An antibody against this site on a serine kinase from Eubacteriales had to cover exposed methionine and phenylalanine side chains while also satisfying the polar groups around them, on helices and adjoining loops. Every structure and binding effect described here was computed, not measured.

Target, possibly a single domain of the protein: MVKKTVKINTMQEADRFNKICSRFDCDMDLARGKYYVDAKSIMGIFSLDLSETLELVADTDEEEKIEKMFADFIQK

Starting antibody Fv: VH: EVQLVESGGVLVKPGGSLKLSCAASGFTFSSYWMSWVRQTPEKRLEWVATIDKGGTKKYYTDDVKGRFTVSRDNARNNLFLQMSHLRSEDTGIYYCSRIHDGGGMDFWGRGTTLTVSS VL: DIQMTQSPTSLSVSVGETVTITCRISENLLDLFAWYQQKEGKSPQLLVYAVDKLADGVPSRFSGSGSGTQYSLKINSLQSEDFGNYYCQHFTPFFSTFGGGTKVEIK

Modelled complex:
Amino acid sequence: MVKKTVKINTMQEADRFNKICSRFDCDMDLARGKYYVDAKSIMGIFSLDLSETLELVADTDEEEKIEKMFADFIQK
Amino acid sequence: EVQLVESGGVLVKPGGSLKLSCAASGFTFSSYWMSWVRQTPEKRLEWVATIDKGGTKKYYTDDVKGRFTVSRDNARNNLFLQMSHLRSEDTGIYYCSRIHDGGGMDFWGRGTTLTVSS
Amino acid sequence: DIQMTQSPTSLSVSVGETVTITCRISENLLDLFAWYQQKEGKSPQLLVYAVDKLADGVPSRFSGSGSGTQYSLKINSLQSEDFGNYYCQHFTPFFSTFGGGTKVEIK
Repeated sequence: MVKKTVKINTMQEADRFNKICSRFDCDMDLARGKYYVDAKSIMGIFSLDLSETLELVADTDEEEKIEKMFADFIQK
Repeated sequence: EVQLVESGGVLVKPGGSLKLSCAASGFTFSSYWMSWVRQTPEKRLEWVATIDKGGTKKYYTDDVKGRFTVSRDNARNNLFLQMSHLRSEDTGIYYCSRIHDGGGMDFWGRGTTLTVSS
Repeated sequence: DIQMTQSPTSLSVSVGETVTITCRISENLLDLFAWYQQKEGKSPQLLVYAVDKLADGVPSRFSGSGSGTQYSLKINSLQSEDFGNYYCQHFTPFFSTFGGGTKVEIK
């Protein structure tokens, strides 16, 4: 399980984020506290308050791949 | 089975008001964004309004802003469209639609017909 | 405002022919295109969402494609039940634009 703090600033970024999530076979979620949405659902992403930072939760062991593919969104 | 049943469409004079309803069944209504789409007599499809799962985010096409209000009652599985200051250009078949999680409208009701005429 | 042009406006085709319907938009905000079929006297039915994903129960002879400002619906080996009106939609959660429609008739 890989967890990364991410920020999505625009609807175009939300679309791109969603498309990256869809390239993975594992479960991909965006979380705010205990509230989870399916990151493979574009309407799920738009249901979130995107003015806040979020947690990407990926059910995979591939941390380096997550860091590479989501580099534009990951907060440092 | 997903079902969406619109009601309330009638003949109304210009300047009038009307509330459309949509009864939803066969799915978890509160888990979906919903939309109103109308079809003109010329068969053009026009998006009217969208409402999020919780009923707090509402979006309208420009020519209905200030005249139409979309709302939902998640406890009773109903979607509504309150309309005022109706114009002849508002004439059409009004569809209640469910928004697929991937975008687009995956289920549509049978429609209710609104005619705005003198 | 986003302008959308759907072409052709009408087609007269025989069963077994391949049909392509195209939508062009003036600017691309999101790659969330949908395609609908509407038969006479019926509500629209979703065929394709998110550019190229088939809705449940839609035959594989339908396919969507496109990017940027041009998107297409293809019907391979058209069947007699495929005649009717087809609409594209540039979908966003905040606003949406439909194409003007394409009437597909049996020749």

Numbering is sequential along each chain. Binder residues are marked VH or VL, and unmarked residues belong to the target. Each candidate was made from, and compared with, the best design up to that point, called the parent sequence.

## Candidate 1: CDR-L1 and CDR-L3

Carrying VL L29I and VL F94D, the binder was predicted to interact with the target more strongly than the starting design did. VL I29 settled against Q12, which the leucine had only grazed. VL D94 kept the phenylalanine's contact with M11 but gave up F46, while neighbouring VL P93 traded M43 for M11. An aromatic ring therefore seemed dispensable at VL 94, although neither replacement could be credited alone. Both were carried forward.

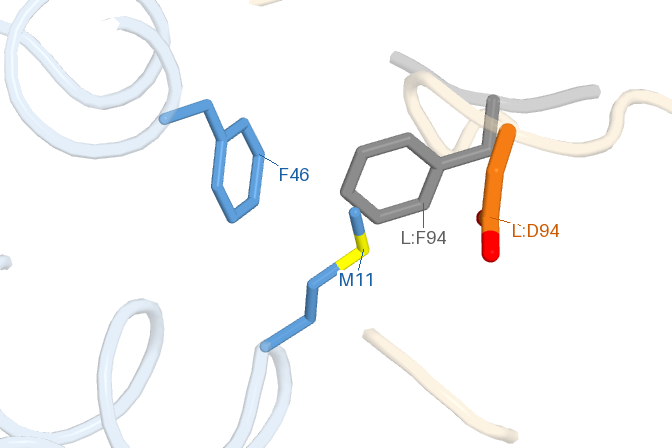
VL F94D beside target M11 and F46, with the old side chain in gray, the new one in orange and target residues in blue. Throughout, dashed lines are the polar contacts of just the one model drawn; only those that persist from model to model count as bonds in the text.

## Candidate 2: CDR-H2, CDR-H3 and CDR-L1

With VH K53P, VH G103R and VL I29K, the modelled association deteriorated sharply. VL K29 only skimmed Q12, and its loop also lost the VL L30 contact with Q12 and the VL D31 backbone hydrogen bond to D15. VH P53 and VH R103 made no lasting contact. VH D101 gained bonds to S41 and I42 but lost its backbone pairing with M43, possibly because arginine could not adopt the loop shape that glycine had allowed nearby. The parent sequence was kept.

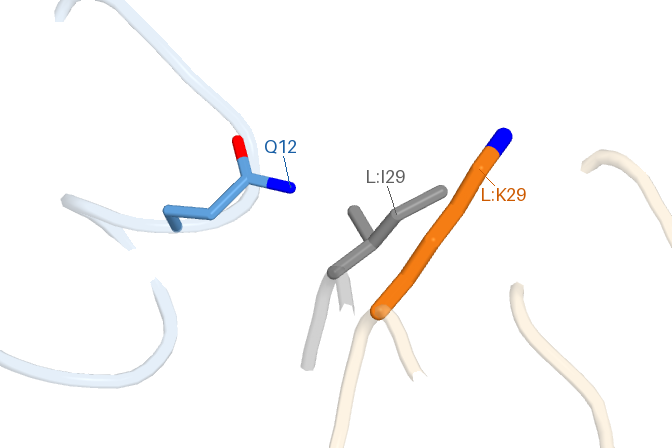
VL I29K beside target Q12.

## Candidate 3: CDR-L1 and CDR-L3

The affinity of the VL L32T, VL F91Y variant was estimated to be far lower than the parent sequence's. VL L32 had rested against I42 and F46, whereas the smaller, more polar threonine merely brushed D15. VL Y91 dropped the phenylalanine's contact with M43, and VH K57 lost its hydrogen bond to the L48 backbone. Thinner cover over the hydrophobic patch was a plausible cause, and the pair was discarded.

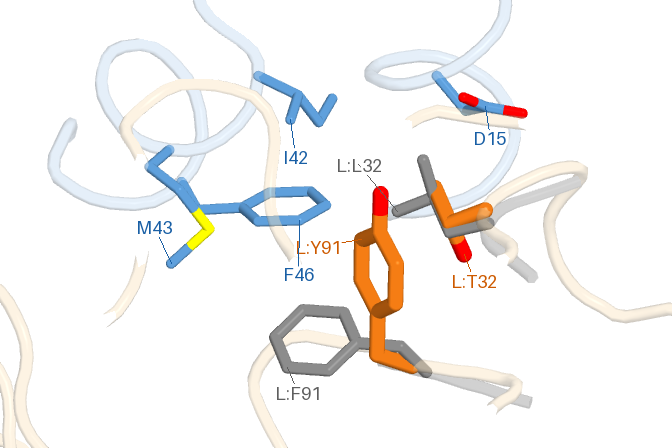
VL L32T and VL F91Y with target D15, I42, M43 and F46.

## Candidate 4: CDR-L1 and CDR-L3

For the variant with VL I29G, VL D31G and VL D94S, binding was expected to be much weaker than the parent sequence's. No reliable bound arrangement emerged. In the parent, VL I29 had met Q12, VL D94 had met M11, and VL D31 had lain against K19 while its backbone bonded to D15. The glycines removed side chains and may also have made CDR-L1 too flexible. None of these replacements was kept.

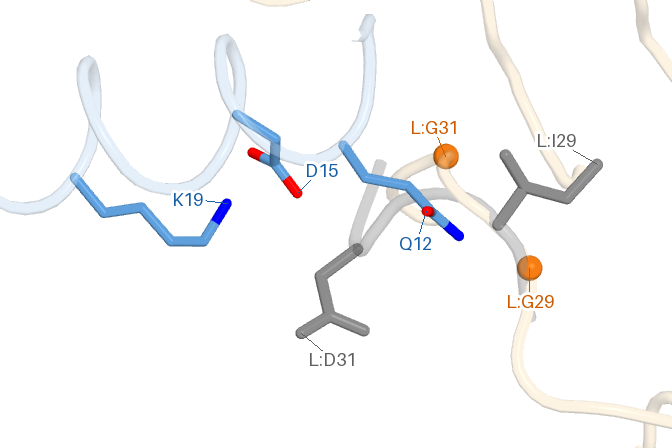
VL D31G and VL I29G, laid onto the parent's pose, near target Q12, D15 and K19.

## Candidate 5: CDR-H1 and CDR-L3

Carrying VH W33L and VL F91I, the binder formed a far weaker predicted interaction than the parent sequence, and could not be placed on the target with confidence. VH W33 had covered M43 and F46 and hydrogen-bonded to S47, while VL F91 had also met M43. Aliphatic side chains offer neither a broad ring face nor the indole's hydrogen-bond donor, which may explain the loss. The parent sequence stood.

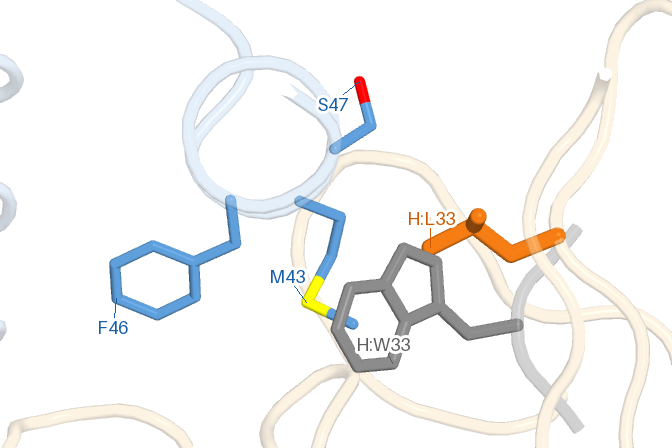
VH W33L with target M43, F46 and S47.

## Candidate 6: CDR-H2 and CDR-H3

With VH K53P, VH H100N and VH G102Q, the association was predicted to improve. VH Q102 formed a hydrogen bond to the K40 backbone, where glycine had only brushed I42 and M43. VH N100 stayed marginal to M43, and VH P53 gave up a faint contact with S47. VH W33 switched its hydrogen bond from S47 to the M43 backbone while lying against S47, and VH D101 drew against S41, though VL D31 lost its bond to D15.

The glutamine's new bond was the most visible explanation, but it was not tested alone. All three replacements entered the parent sequence, suggesting that VH K53P had not by itself sunk candidate 2.

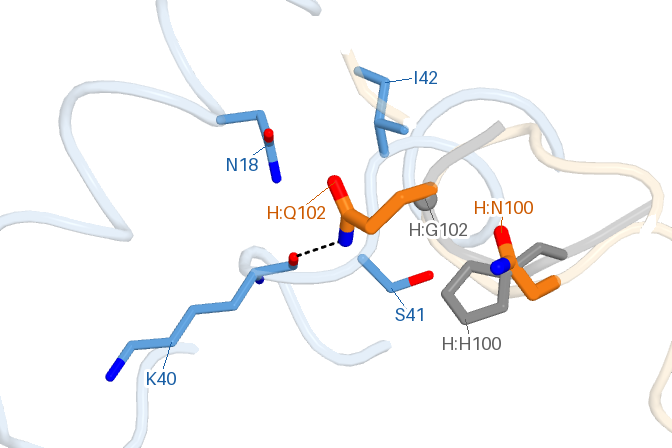
VH G102Q and VH H100N with target N18, K40, S41 and I42.

## Candidate 7: CDR-H3 and CDR-L3

The affinity of the variant with VH I99L, VH M105L and VL F91Y was estimated to be close to the parent sequence's. VH L99 met M43 as isoleucine had, and VH 105 stayed clear of the target. VL Y91 again let go of M43, VH Q102 gained contact with I42, and VL D31 lost a salt bridge to K19. Tyrosine thus looked tolerable at VL 91, shifting suspicion for candidate 3 towards VL L32T. The parent sequence was retained.

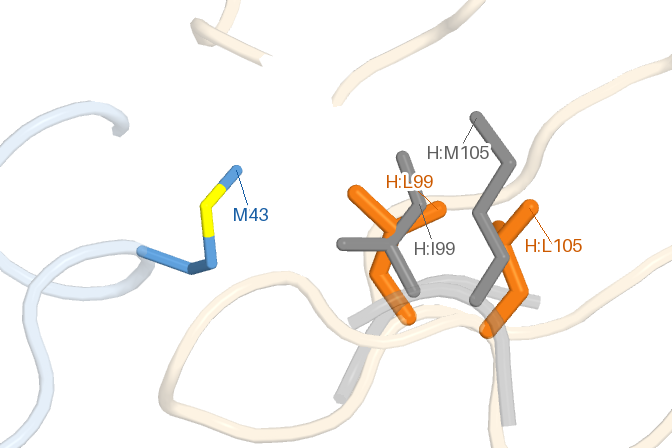
VH I99L and VH M105L with target M43.

## Candidate 8: CDR-L3

For the VL F91G, VL P93R variant, binding was expected to be much weaker than the parent sequence's. VL G91 left M43, and VL R93 kept the proline's contact with F46 but not with M11. VL L30 lost Q12, and VL D31 came close to the like-charged D15. Since tyrosine had also left M43 without evident harm, the likelier trouble was a loop deprived of aromatic bulk and proline's rigidity. Neither replacement was adopted.

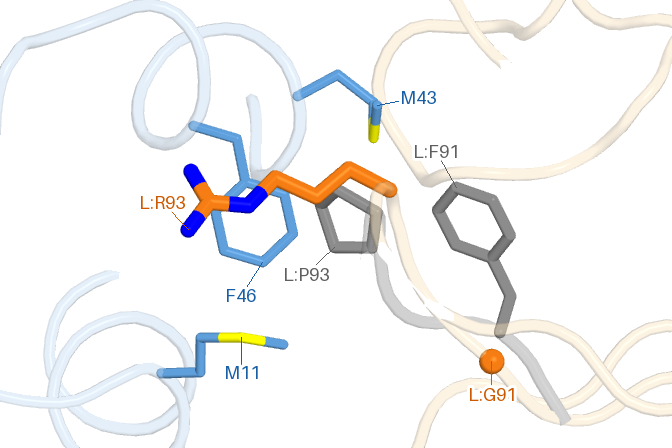
VL P93R and VL F91G with target M11, M43 and F46.

## Candidate 9: CDR-L3

Carrying VL F91Y and VL T92L, the binder was predicted to interact more strongly than the parent sequence. The contacts did not explain why: VL Y91 lost M43, VL L92 grazed M11 just as threonine had, and the salt bridge from VL D31 to K19 disappeared. Candidate 7 had included the tyrosine without a gain, which hinted at a role for the leucine but did not isolate it. Both were carried forward.

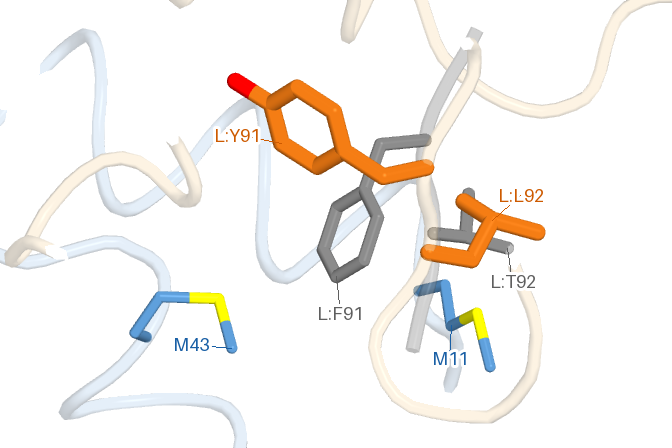
VL F91Y and VL T92L with target M11 and M43.

## Candidate 10: CDR-H2 and CDR-L3

With VH K57R and VL D94Y, the modelled association deteriorated. VH R57 reproduced the lysine's contact with S47 and its hydrogen bonds to the backbone of F46, S47 and L48. VL Y94 lay against M11, which the aspartate by now only skimmed. These contacts gave no reason for the decline, though, as in candidate 1, the design without a ring at VL 94 fared better. The parent sequence was unchanged.

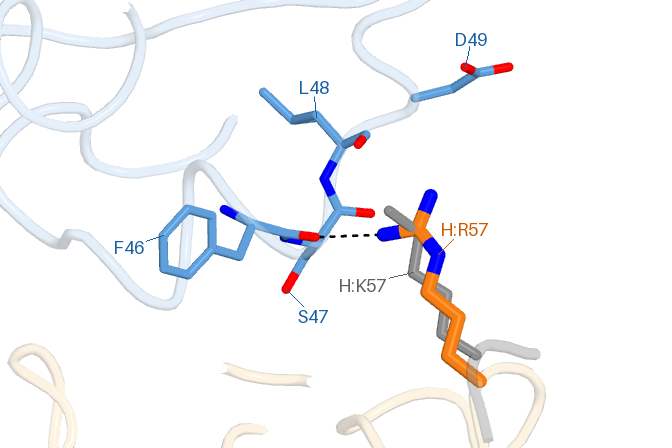
VH K57R with target F46, S47, L48 and D49.

## Candidate 11: CDR-H3 and CDR-L3

The affinity of the VH D101L, VL P93M variant was estimated to be far below the parent sequence's, and its binding mode was unresolved. VH D101 had sat against S41, its backbone hydrogen-bonded to S41, I42 and M43, while VL P93 had covered M11 and F46. Leucine could in principle make the same backbone bonds, so a nonpolar side chain in this polar spot, the loss of proline, or both may have been responsible. The pair was dropped.

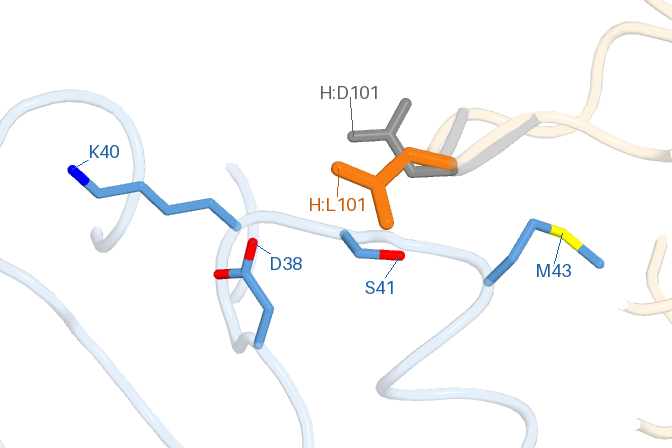
VH D101L, laid onto the parent's pose, near target D38, K40, S41 and M43.

## Candidate 12: CDR-H2, CDR-H3 and CDR-L3

For the variant with VH K57L, VH D101E and VL P93W, binding was expected to be much weaker than the parent sequence's. VH E101 preserved the aspartate's contacts and added a hydrogen bond to S41. VL W93 still covered M11 and F46, though VL L30 shifted from M11 to F46, joined there by VL L32. VH L57 stayed against S47 but, lacking a side-chain donor, lost the bonds to the F46–L48 backbone. That was the clearest deficit and a likely contributor. The parent sequence was kept.

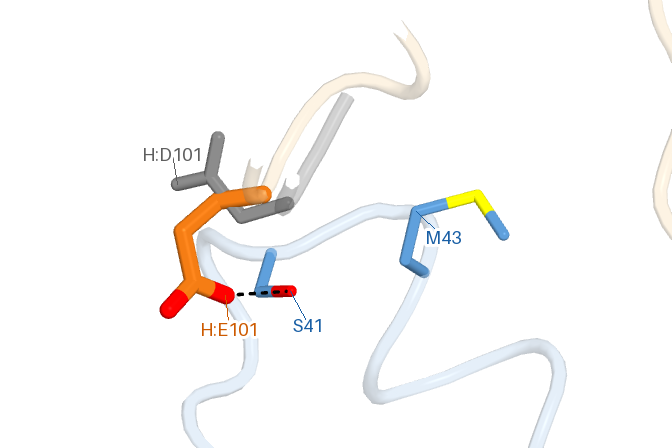
VH D101E with target S41 and M43.

## Candidate 13: CDR-H3 and CDR-L1

Carrying VH G103R and VL L30I, the binder had a far weaker predicted interaction than the parent sequence, with no dependable docking position. VL L30 had spanned M11, Q12 and D15, and a β-branched isomer may have fitted that helix face less well. VH G103 had only brushed M43, but arginine there had also accompanied the large loss in candidate 2, so this position may need to stay small. Neither replacement was retained.

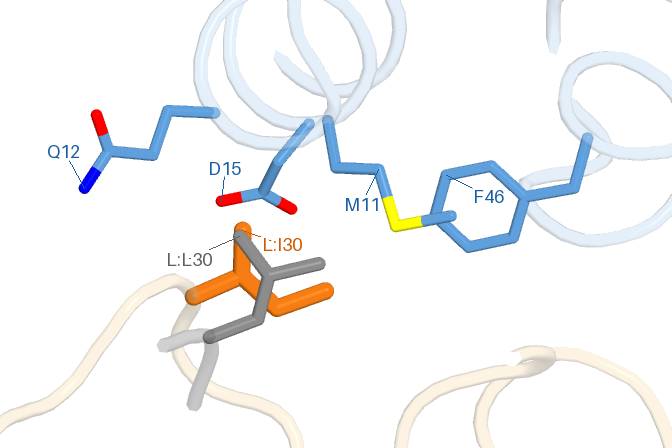
VL L30I with target M11, Q12, D15 and F46.

## Candidate 14: CDR-H2, CDR-H3 and CDR-L3

With VH K57E, VH I99T and VL P93D, the predicted association deteriorated greatly, and no trustworthy complex was obtained. Glutamate could not donate the hydrogen bonds that VH K57 had made to the F46–L48 backbone, and might have been repelled by D49. The other replacements put polar groups where VH I99 had met M43 and VL P93 had met M11 and F46. Any of these mismatches could have contributed, and all were discarded.

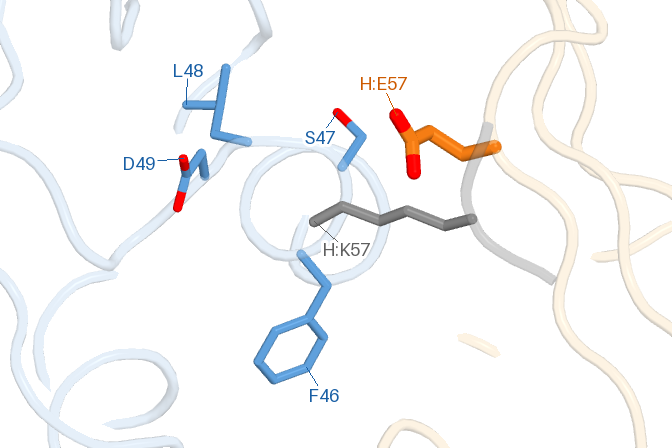
VH K57E with target F46, S47, L48 and D49.

## Candidate 15: CDR-H1 and CDR-H3

The affinity of the variant with VH W33F, VH Q102Y and VH M105F was estimated to be far lower than the parent sequence's. VH F33 still covered M43, F46 and S47 but could not make the indole's hydrogen bond to the M43 backbone. VH Y102 kept the glutamine's bond to K40 and contact with I42, VH F105 stayed away from the target, and VH D101 bonded to S41 through its side chain instead of its backbone. Read alongside candidate 5, this pointed to tryptophan at VH 33, without proving it. The parent sequence stood.

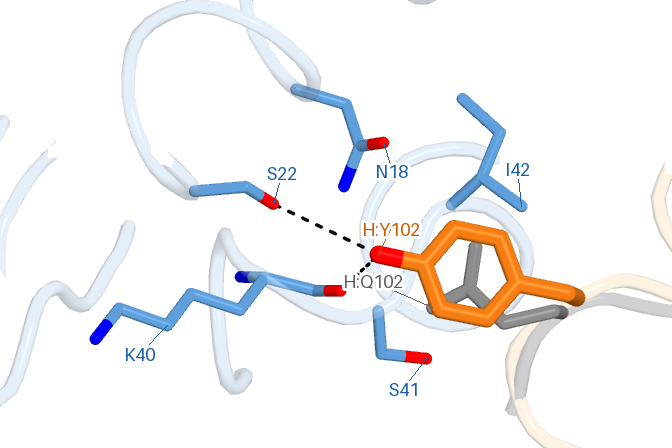
VH Q102Y with target N18, S22, K40, S41 and I42.

## What the predictions favor

The best design was candidate 9, which combined VH K53P, H100N and G102Q with VL L29I, F91Y, T92L and F94D. Its interface was modelled with confidence, and its predicted binding was far better than the starting design's.

Final sequence: VH: EVQLVESGGVLVKPGGSLKLSCAASGFTFSSYWMSWVRQTPEKRLEWVATIDPGGTKKYYTDDVKGRFTVSRDNARNNLFLQMSHLRSEDTGIYYCSRINDQGGMDFWGRGTTLTVSS VL: DIQMTQSPTSLSVSVGETVTITCRISENILDLFAWYQQKEGKSPQLLVYAVDKLADGVPSRFSGSGSGTQYSLKINSLQSEDFGNYYCQHYLPDFSTFGGGTKVEIK

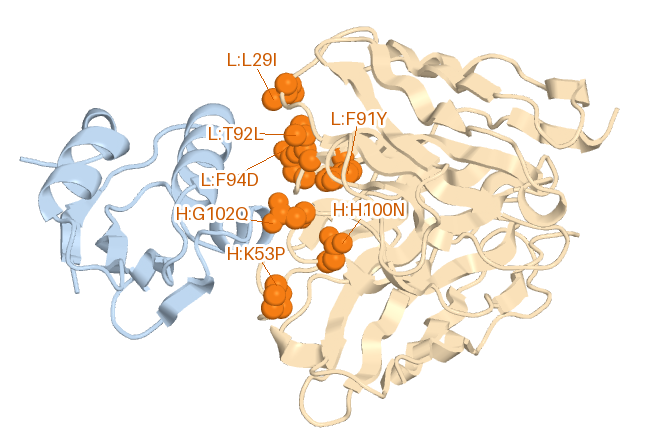
The whole final complex, with the target in pale blue, the binder in pale orange and side chains that differ from the start as orange spheres.

The predictions favored nonpolar cover for M11, I42, M43 and F46, ringed by hydrogen bonds to the target's backbone. Tryptophan at VH 33 supplied both. Lysine at VH 57 donated bonds to F46–L48, while aspartate at VH 101 and glutamine at VH 102 held the K40–M43 stretch. The hydrophobic contacts were served by isoleucine or leucine at VH 99, leucine at VL 30 and proline at VL 93.

Because replacements always came in groups, the cautions are inferences. The predictions argued against losing the side-chain donors at VH 33 and VH 57, putting leucine at VH 101 or arginine at VH 103, shrinking VL L32, or introducing glycines into CDR-L1. In CDR-L3, they favored keeping the proline at VL 93 and an aromatic ring at VL 91, with no need for a ring at VL 94.